Side-chain swaps in a minibinder designed against Natterin-4

The target is Natterin-4 from Zophobas morio.

Target sequence: MAGNTPFYWTNSCVADKTVPPMAVPMGFDHQGHPIYVGRAHFNNELTPAHVVPAKRLAYVPHNGKEHCVENYQLLCINLKWVSAHGGKVPPGAVQAGHNKDGSPLYVGRVCHGGSWIIGKIHPKFSVCYFPCQGKELTANSYEALVCQM

Starting binder sequence: SLMNVVKALEDAAQKLANHGLPKPLKKYLKEVVKFDLEIIKKGKKSKFEIKNAIFKAQMMKEAVKRYAKKNPYRKEVIKLLKKLIKELKKLLKQ

Structure prediction before any mutation:
Amino acid sequence: MAGNTPFYWTNSCVADKTVPPMAVPMGFDHQGHPIYVGRAHFNNELTPAHVVPAKRLAYVPHNGKEHCVENYQLLCINLKWVSAHGGKVPPGAVQAGHNKDGSPLYVGRVCHGGSWIIGKIHPKFSVCYFPCQGKELTANSYEALVCQM
Amino acid sequence: SLMNVVKALEDAAQKLANHGLPKPLKKYLKEVVKFDLEIIKKGKKSKFEIKNAIFKAQMMKEAVKRYAKKNPYRKEVIKLLKKLIKELKKLLKQ
């Protein structure tokens, strides 16, 4: 697996104060807290997660709501972000997992209110869903996480 | 050399932290330096680890640009992070 991709997922949880050494933040919130790309199992899907270990917070968007999760995997990476829209993903897009029905979910991010939020790009429904203030919101334009080689 | 750059960065980063850096960024900067020192201590360094160190330095550089705009050590730390990235890229090609 690691030999053919420049990234892997490693287990972590909100109870851990330390971040795995190979995890890299995708950005920082307005207070300077590092934001990491994660994924988590939630209600029979494996979905991108918005992870802020310094706040002991990890969120996934699901069924109209923002949900807290306690256990997740953090992305250990060599990746970049590419503009995309309409549920589409460019070649090399990182698949975090799948919906309940097996359809793929890709890692995205959305700039909302001046902050980058990790979301799930859902090609079947032609949008990127993201957690925001207790809700699951949608974006037609977003950035997809892409694996370089 | 990579060690000289990391030591200079550690010193400059401490000065920057003492002059108005948000606490989470202070912690992250210390972790970046620690990771680089661990890479130097290893006799054999993986390509994946070196790439990871480069991305950490790039992220810290962007954070310093954004969150330390009025900090007197901002330019020095950015310069040292650029040097660090250059040295790590040399190591990557060995």

All structures and effects described here are computational predictions, and none has been checked by experiment.

The K56I mutant is predicted to destabilize the complex severely. In the starting design, which serves as the first working design, Lys56 on the binder's third helix forms a hydrogen bond to the backbone of target Pro21. Isoleucine is shorter, branched and unable to make a side-chain hydrogen bond. The mutant cannot be placed reliably on the target, so its contacts are unknown, but the loss of this polar link is a plausible cause. Lys56 is retained.

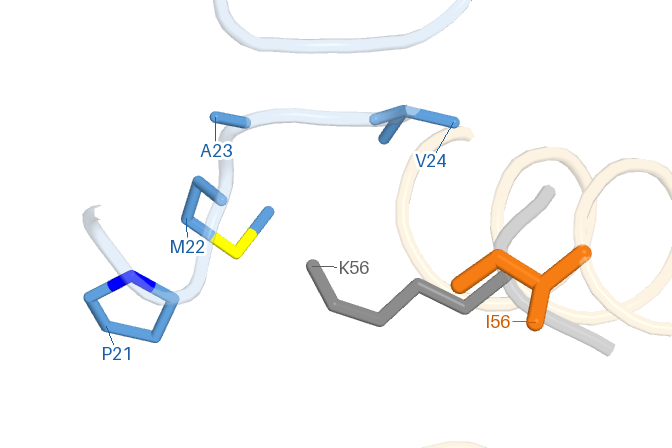
The K56I swap near target Pro21 to Val24, with the old side chain in gray, the new one in orange and the target's residues in blue. These views use one predicted model apiece and draw its polar contacts as dashes; the description keeps to bonds found in a majority of the models.

With E49L, the modelled interaction is essentially unchanged. Glu49, also on the third helix, lies against target Met22, and leucine does the same. A hydrophobic side chain might seem the better partner for methionine, but the aliphatic part of glutamate may already supply what this contact needs. The working design keeps Glu49.

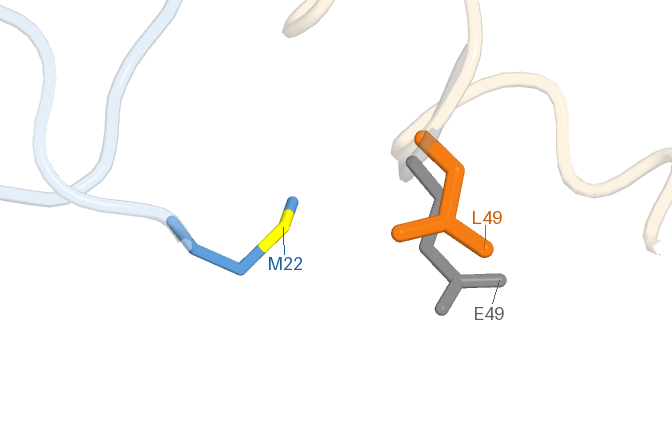
The E49L swap beside target Met22.

The swap K56G makes the modelled interaction much weaker. Glycine removes the side chain altogether, along with its hydrogen bond to the backbone of target Pro21, and again no dependable binding arrangement emerges. Glycine also tends to loosen helices, which may add to the penalty. Because both isoleucine and glycine do badly, the loss of lysine is a simpler explanation than crowding by its replacement. The swap is discarded.

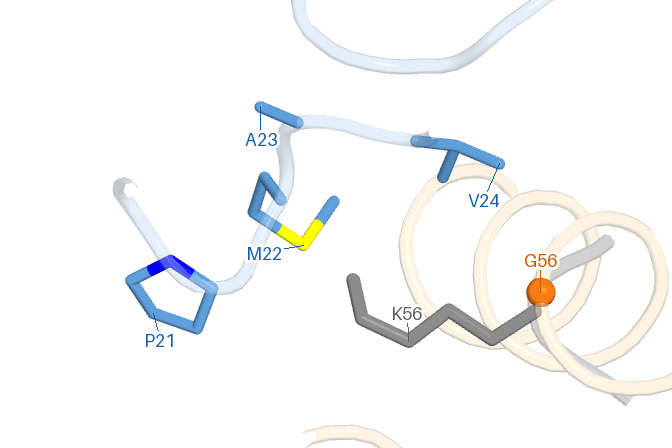
The K56G swap with target Pro21, Met22, Ala23 and Val24.

For P24Y, the prediction is a less stable complex. Pro24, on the binder's second helix, rests against target Gly32 and His33. Tyrosine keeps the His33 contact and reaches target Ala54, but no longer touches Gly32. A glycine leaves the target's backbone open to close approach, and the compact proline ring probably fits that surface better than a long aromatic side chain. Pro24 stays.

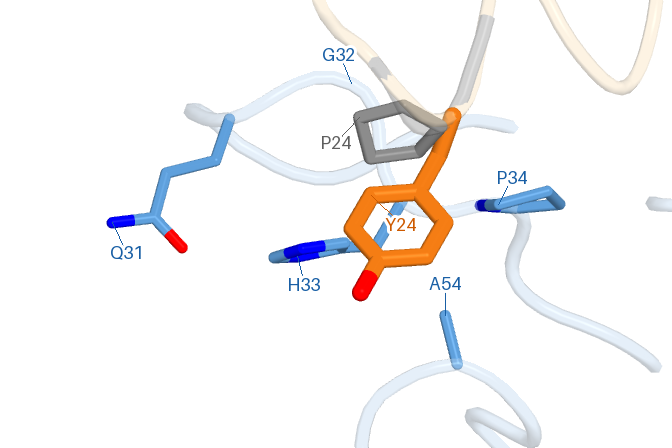
The P24Y swap with target Gly32, His33, Pro34 and Ala54.

At the next position along the second helix, L25W is predicted to destabilize the complex greatly. Leu25 sits against target Phe28 and Gly32, offering a medium-sized hydrophobic surface to the aromatic ring and the neighboring backbone. With tryptophan, the binder's position on the target becomes uncertain. Both residues are hydrophobic, so the likelier problem is that the large, rigid indole does not fit the space leucine occupies. The working design retains Leu25.

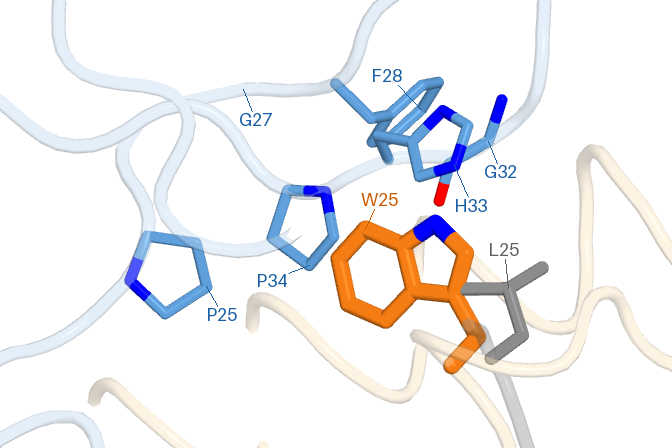
The L25W swap with target Pro25, Phe28, Gly32 and His33.

The modelled interaction becomes far weaker in the K56E mutant, which yields no trustworthy arrangement of the two chains. Lysine's ammonium group can donate a hydrogen bond to a backbone carbonyl such as that of target Pro21, whereas glutamate's carboxylate is an acceptor and would be poorly matched to that oxygen. Together with the isoleucine and glycine mutants, this suggests that the position needs a donor, and that a long polar side chain is not sufficient. The swap is not adopted.

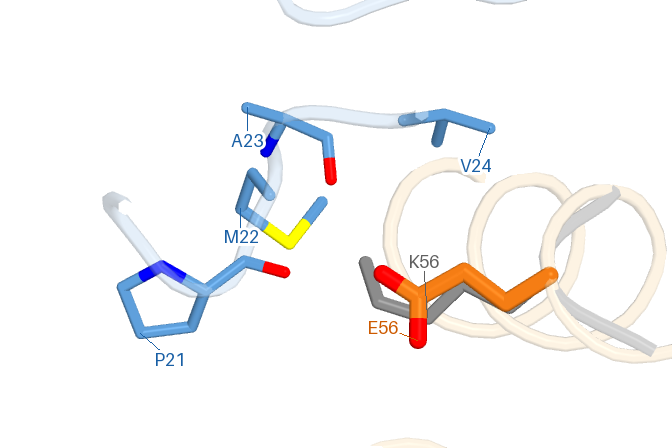
The K56E mutant laid onto the pose of the earlier design, with target Pro21 to Val24.

N52R is predicted to destabilize the complex. Asn52, on the third helix, touches target Met22 and forms a hydrogen bond to its backbone. Arginine preserves these interactions, adds a hydrogen bond to the backbone of target Cys76, and extends to target Val24, Ile77 and Asn78. Elsewhere, binder Phe48 loses contact with target Pro6. The added contacts therefore bring no net benefit, perhaps because a long, charged side chain is costly to accommodate among largely nonpolar neighbors. Asn52 remains in the working design.

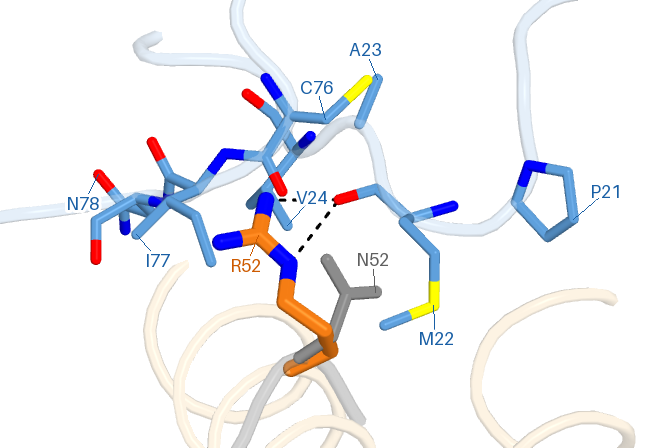
The N52R swap with target Met22, Val24, Cys76, Ile77 and Asn78.

Placing tryptophan at the same site, N52W, weakens the modelled interaction sharply. The mutant has no well-defined placement on the target, so nothing can be said of what replaces the contacts between asparagine and target Met22. Arginine and tryptophan differ in chemistry but are both large, which points to limited room here. A flexible arginine may be able to bend into a space that a rigid indole cannot enter. This swap is also set aside.

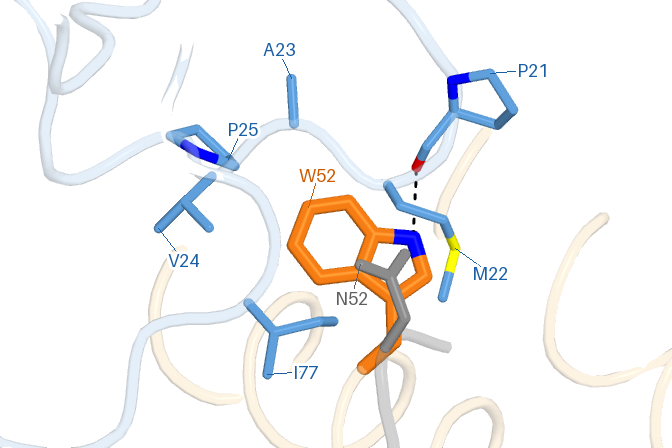
The N52W swap with target Pro21 to Pro25 and Ile77.

The F55A mutant is predicted to stabilize the complex. Phe55, about one turn further along the third helix, contacts target Asn78. Alanine keeps that contact and also meets target Val24, despite having only a methyl group as its side chain. The phenyl ring may have been holding the helix away from the target, with alanine allowing a closer approach. Alanine's strong preference for helices could also contribute. F55A is carried forward into the working design.

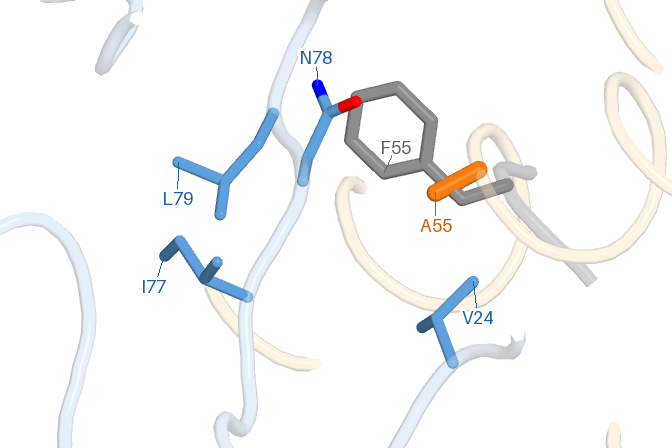
The F55A swap with target Val24, Ile77, Asn78 and Leu79.

When Y67F is added to the design carrying Ala55, the modelled interaction gets stronger. Tyr67, on the third helix, lies against target Phe28, His30 and Gly32 and forms hydrogen bonds to the backbone of target Phe28 and Asp29. Phenylalanine, which lacks the hydroxyl, gives up those bonds but keeps the ring contacts. Meanwhile, binder Arg66 gains a hydrogen bond to the backbone of target Phe28. The aromatic ring thus appears to be the useful part of residue 67, and the neighboring arginine may be better suited to the polar role. The working design now contains F55A/Y67F.

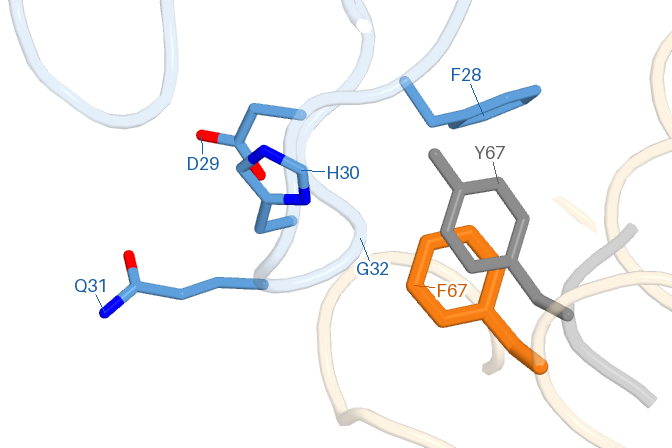
The Y67F swap with target Phe28, Asp29, His30, Gln31 and Gly32.

K51E leaves the predicted stability of the complex about where it was. In the working design, Lys51 on the third helix touches target Asn78 and forms a hydrogen bond to the backbone of Met149, the last residue of the target chain. Glutamate replaces these with a hydrogen bond to Asn78, and the backbone of binder Asn52 also bonds to Asn78. One set of polar interactions seems to compensate for the other, so a charge reversal is tolerated here, unlike at position 56. Lys51 is kept.

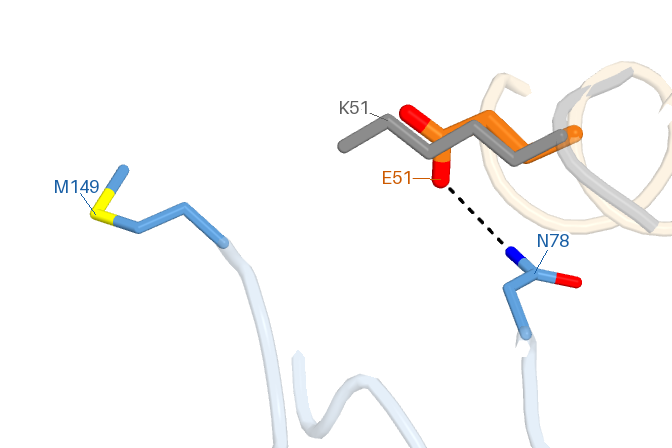
The K51E swap with target Asn78 and Met149.

No appreciable change in the modelled interaction follows from F48M. Phe48, on the third helix, contacts target Pro6, Phe7, Tyr8, Met22 and Ile77, and its backbone forms a hydrogen bond with that of target Gly3. Methionine retains only the contacts with Tyr8 and Met22. The contacts do not readily explain why so much can be lost at so little cost, although those near the target's N-terminus may simply contribute little. The working design keeps Phe48.

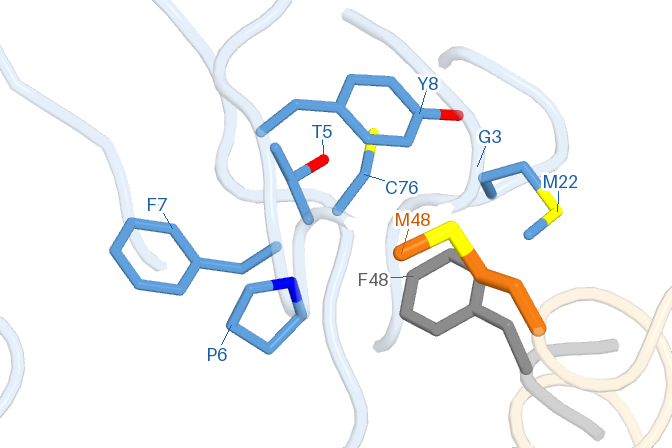
The F48M swap with target Gly3, Pro6, Phe7, Tyr8 and Met22.

The K56F mutant is predicted to form a less stable complex than the working design. Here binder Lys56 touches target Val24 as well as bonding to the backbone of target Pro21. Phenylalanine lies along target Ala23, Val24 and Pro25 but cannot make the hydrogen bond, and binder Phe48 loses contact with target Phe7. Nonpolar contact apparently does not replace the donor. The penalty is milder than for the earlier swaps at this position, but those were made before F55A/Y67F, so the difference cannot be assigned to phenylalanine alone. Lys56 stays.

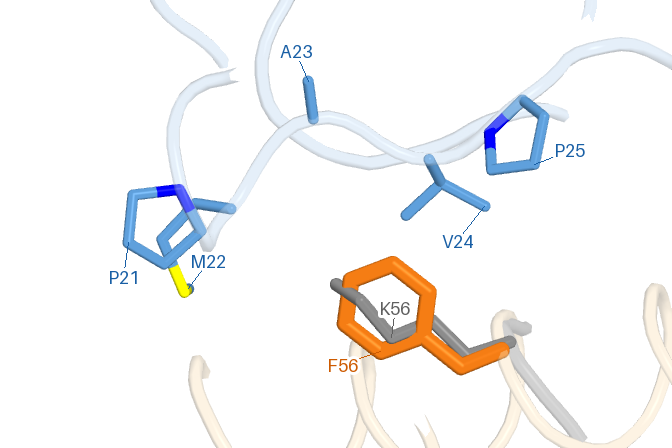
The K56F swap with target Pro21 to Pro25.

N52V strengthens the modelled interaction. Valine gives up asparagine's hydrogen bond to the backbone of target Met22, keeps the contact with that residue and gains one with target Ile77. Binder Lys51 also ceases to touch target Asn78. A small hydrophobic side chain plausibly suits the space between methionine and isoleucine, which agrees with the poor results for the much larger arginine and tryptophan. The swap is adopted, making the working design N52V/F55A/Y67F.

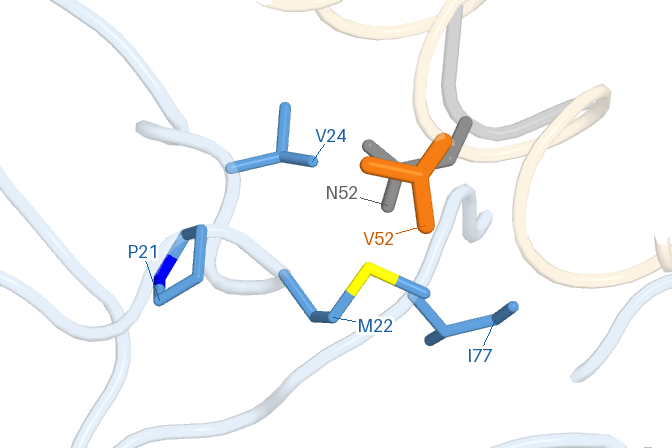
The N52V swap with target Pro21, Met22, Val24 and Ile77.

Repeated in the design carrying Val52, F48M is predicted to have little effect on stability. Binder Phe48 now contacts target Tyr8, Met22 and Ile77, whereas methionine touches only Ile77. The similar outcome in both backgrounds suggests that a flexible hydrophobic side chain serves about as well as an aromatic one at this site. With no clear gain, Phe48 is retained.

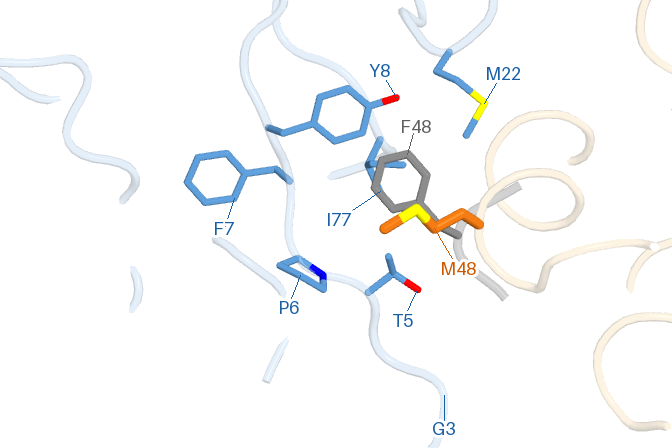
The F48M swap with target Phe7, Tyr8, Met22 and Ile77.

With A63V, the modelled interaction gets weaker. Ala63, on the third helix, sits against target Phe28, and valine does too. Elsewhere, binder Lys56 gains a contact with target Val24, while binder Phe67 loses its contact with target His30. The branched side chain may shift the helix enough to disturb the fit of Phe67, and valine is also less favorable in a helix than alanine. Ala63 is kept.

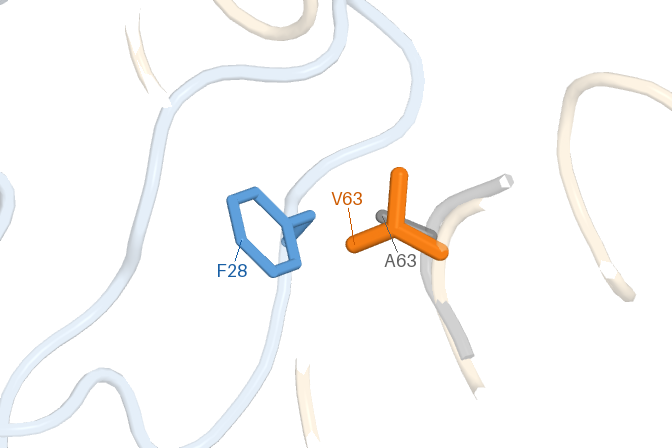
The A63V swap beside target Phe28.

The swap R66Y is predicted to destabilize the complex. Arg66, on the third helix, forms a hydrogen bond to the backbone of target Phe28, whereas tyrosine loses that bond and only grazes target His30. Tyrosine can donate a hydrogen bond, but its rigid ring probably cannot position the hydroxyl where arginine's flexible chain delivers the guanidinium group. This fits the idea that Arg66 takes over a polar role from Tyr67. Arg66 is retained.

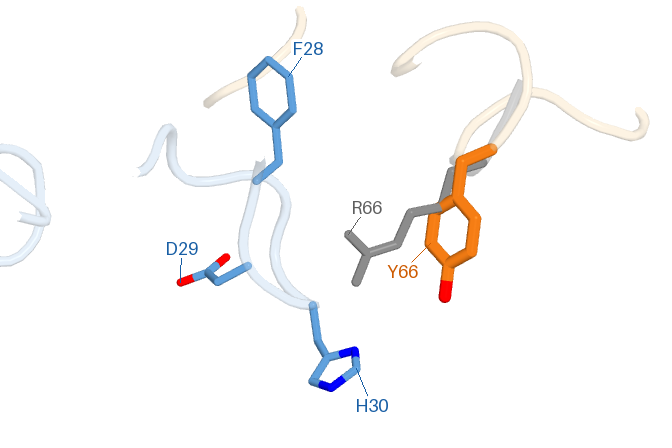
The R66Y swap with target Phe28, Asp29 and His30.

The best design overall is N52V/F55A/Y67F, which is predicted to form a much more stable complex than the starting binder and has a confidently modelled interface.

Final binder sequence: SLMNVVKALEDAAQKLANHGLPKPLKKYLKEVVKFDLEIIKKGKKSKFEIKVAIAKAQMMKEAVKRFAKKNPYRKEVIKLLKKLIKELKKLLKQ

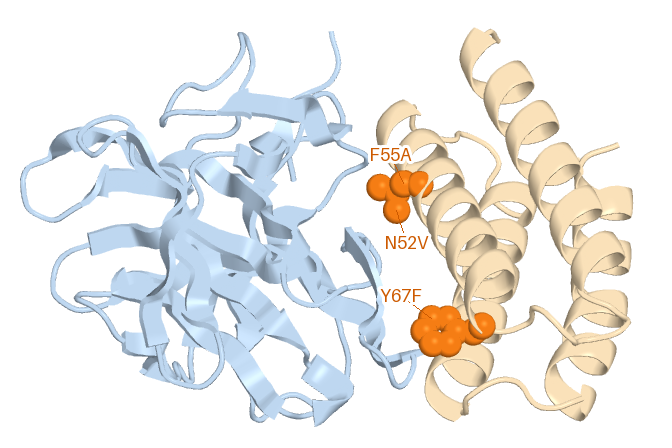
The whole final complex, with the target in pale blue, the binder in pale orange and the side chains that differ from the start as orange spheres.

For this target, the predictions favor a binder that covers the stretch from Pro21 to His33, along with Ile77 and Asn78, using closely fitting nonpolar side chains and long hydrogen-bond donors directed at the backbone. Binder Lys56, which bonds to target Pro21 and Ala23 in the final model, is preferred over every replacement tried, and binder Arg66 plays a similar part at target Phe28. The hydrophobic cluster around target Phe28 and Gly32 is best served by binder Pro24, Leu25, Ala63 and Phe67. Binder Tyr28 and Met59 also contact target Pro25 and Phe28, and binder Phe35 contacts target Pro21 and Met22, although these positions are not varied here.

Small side chains are favored in the middle of the binder's third helix, with valine at position 52 against target Met22 and Ile77, and alanine at position 55 against target Val24 and Asn78. Binder positions 48, 49 and 51 tolerate the swaps tried. The predictions argue against added bulk at binder positions 24, 25, 52 and 63, against an aromatic ring at position 55, and against trading away the backbone hydrogen bonds made by Lys56 and Arg66.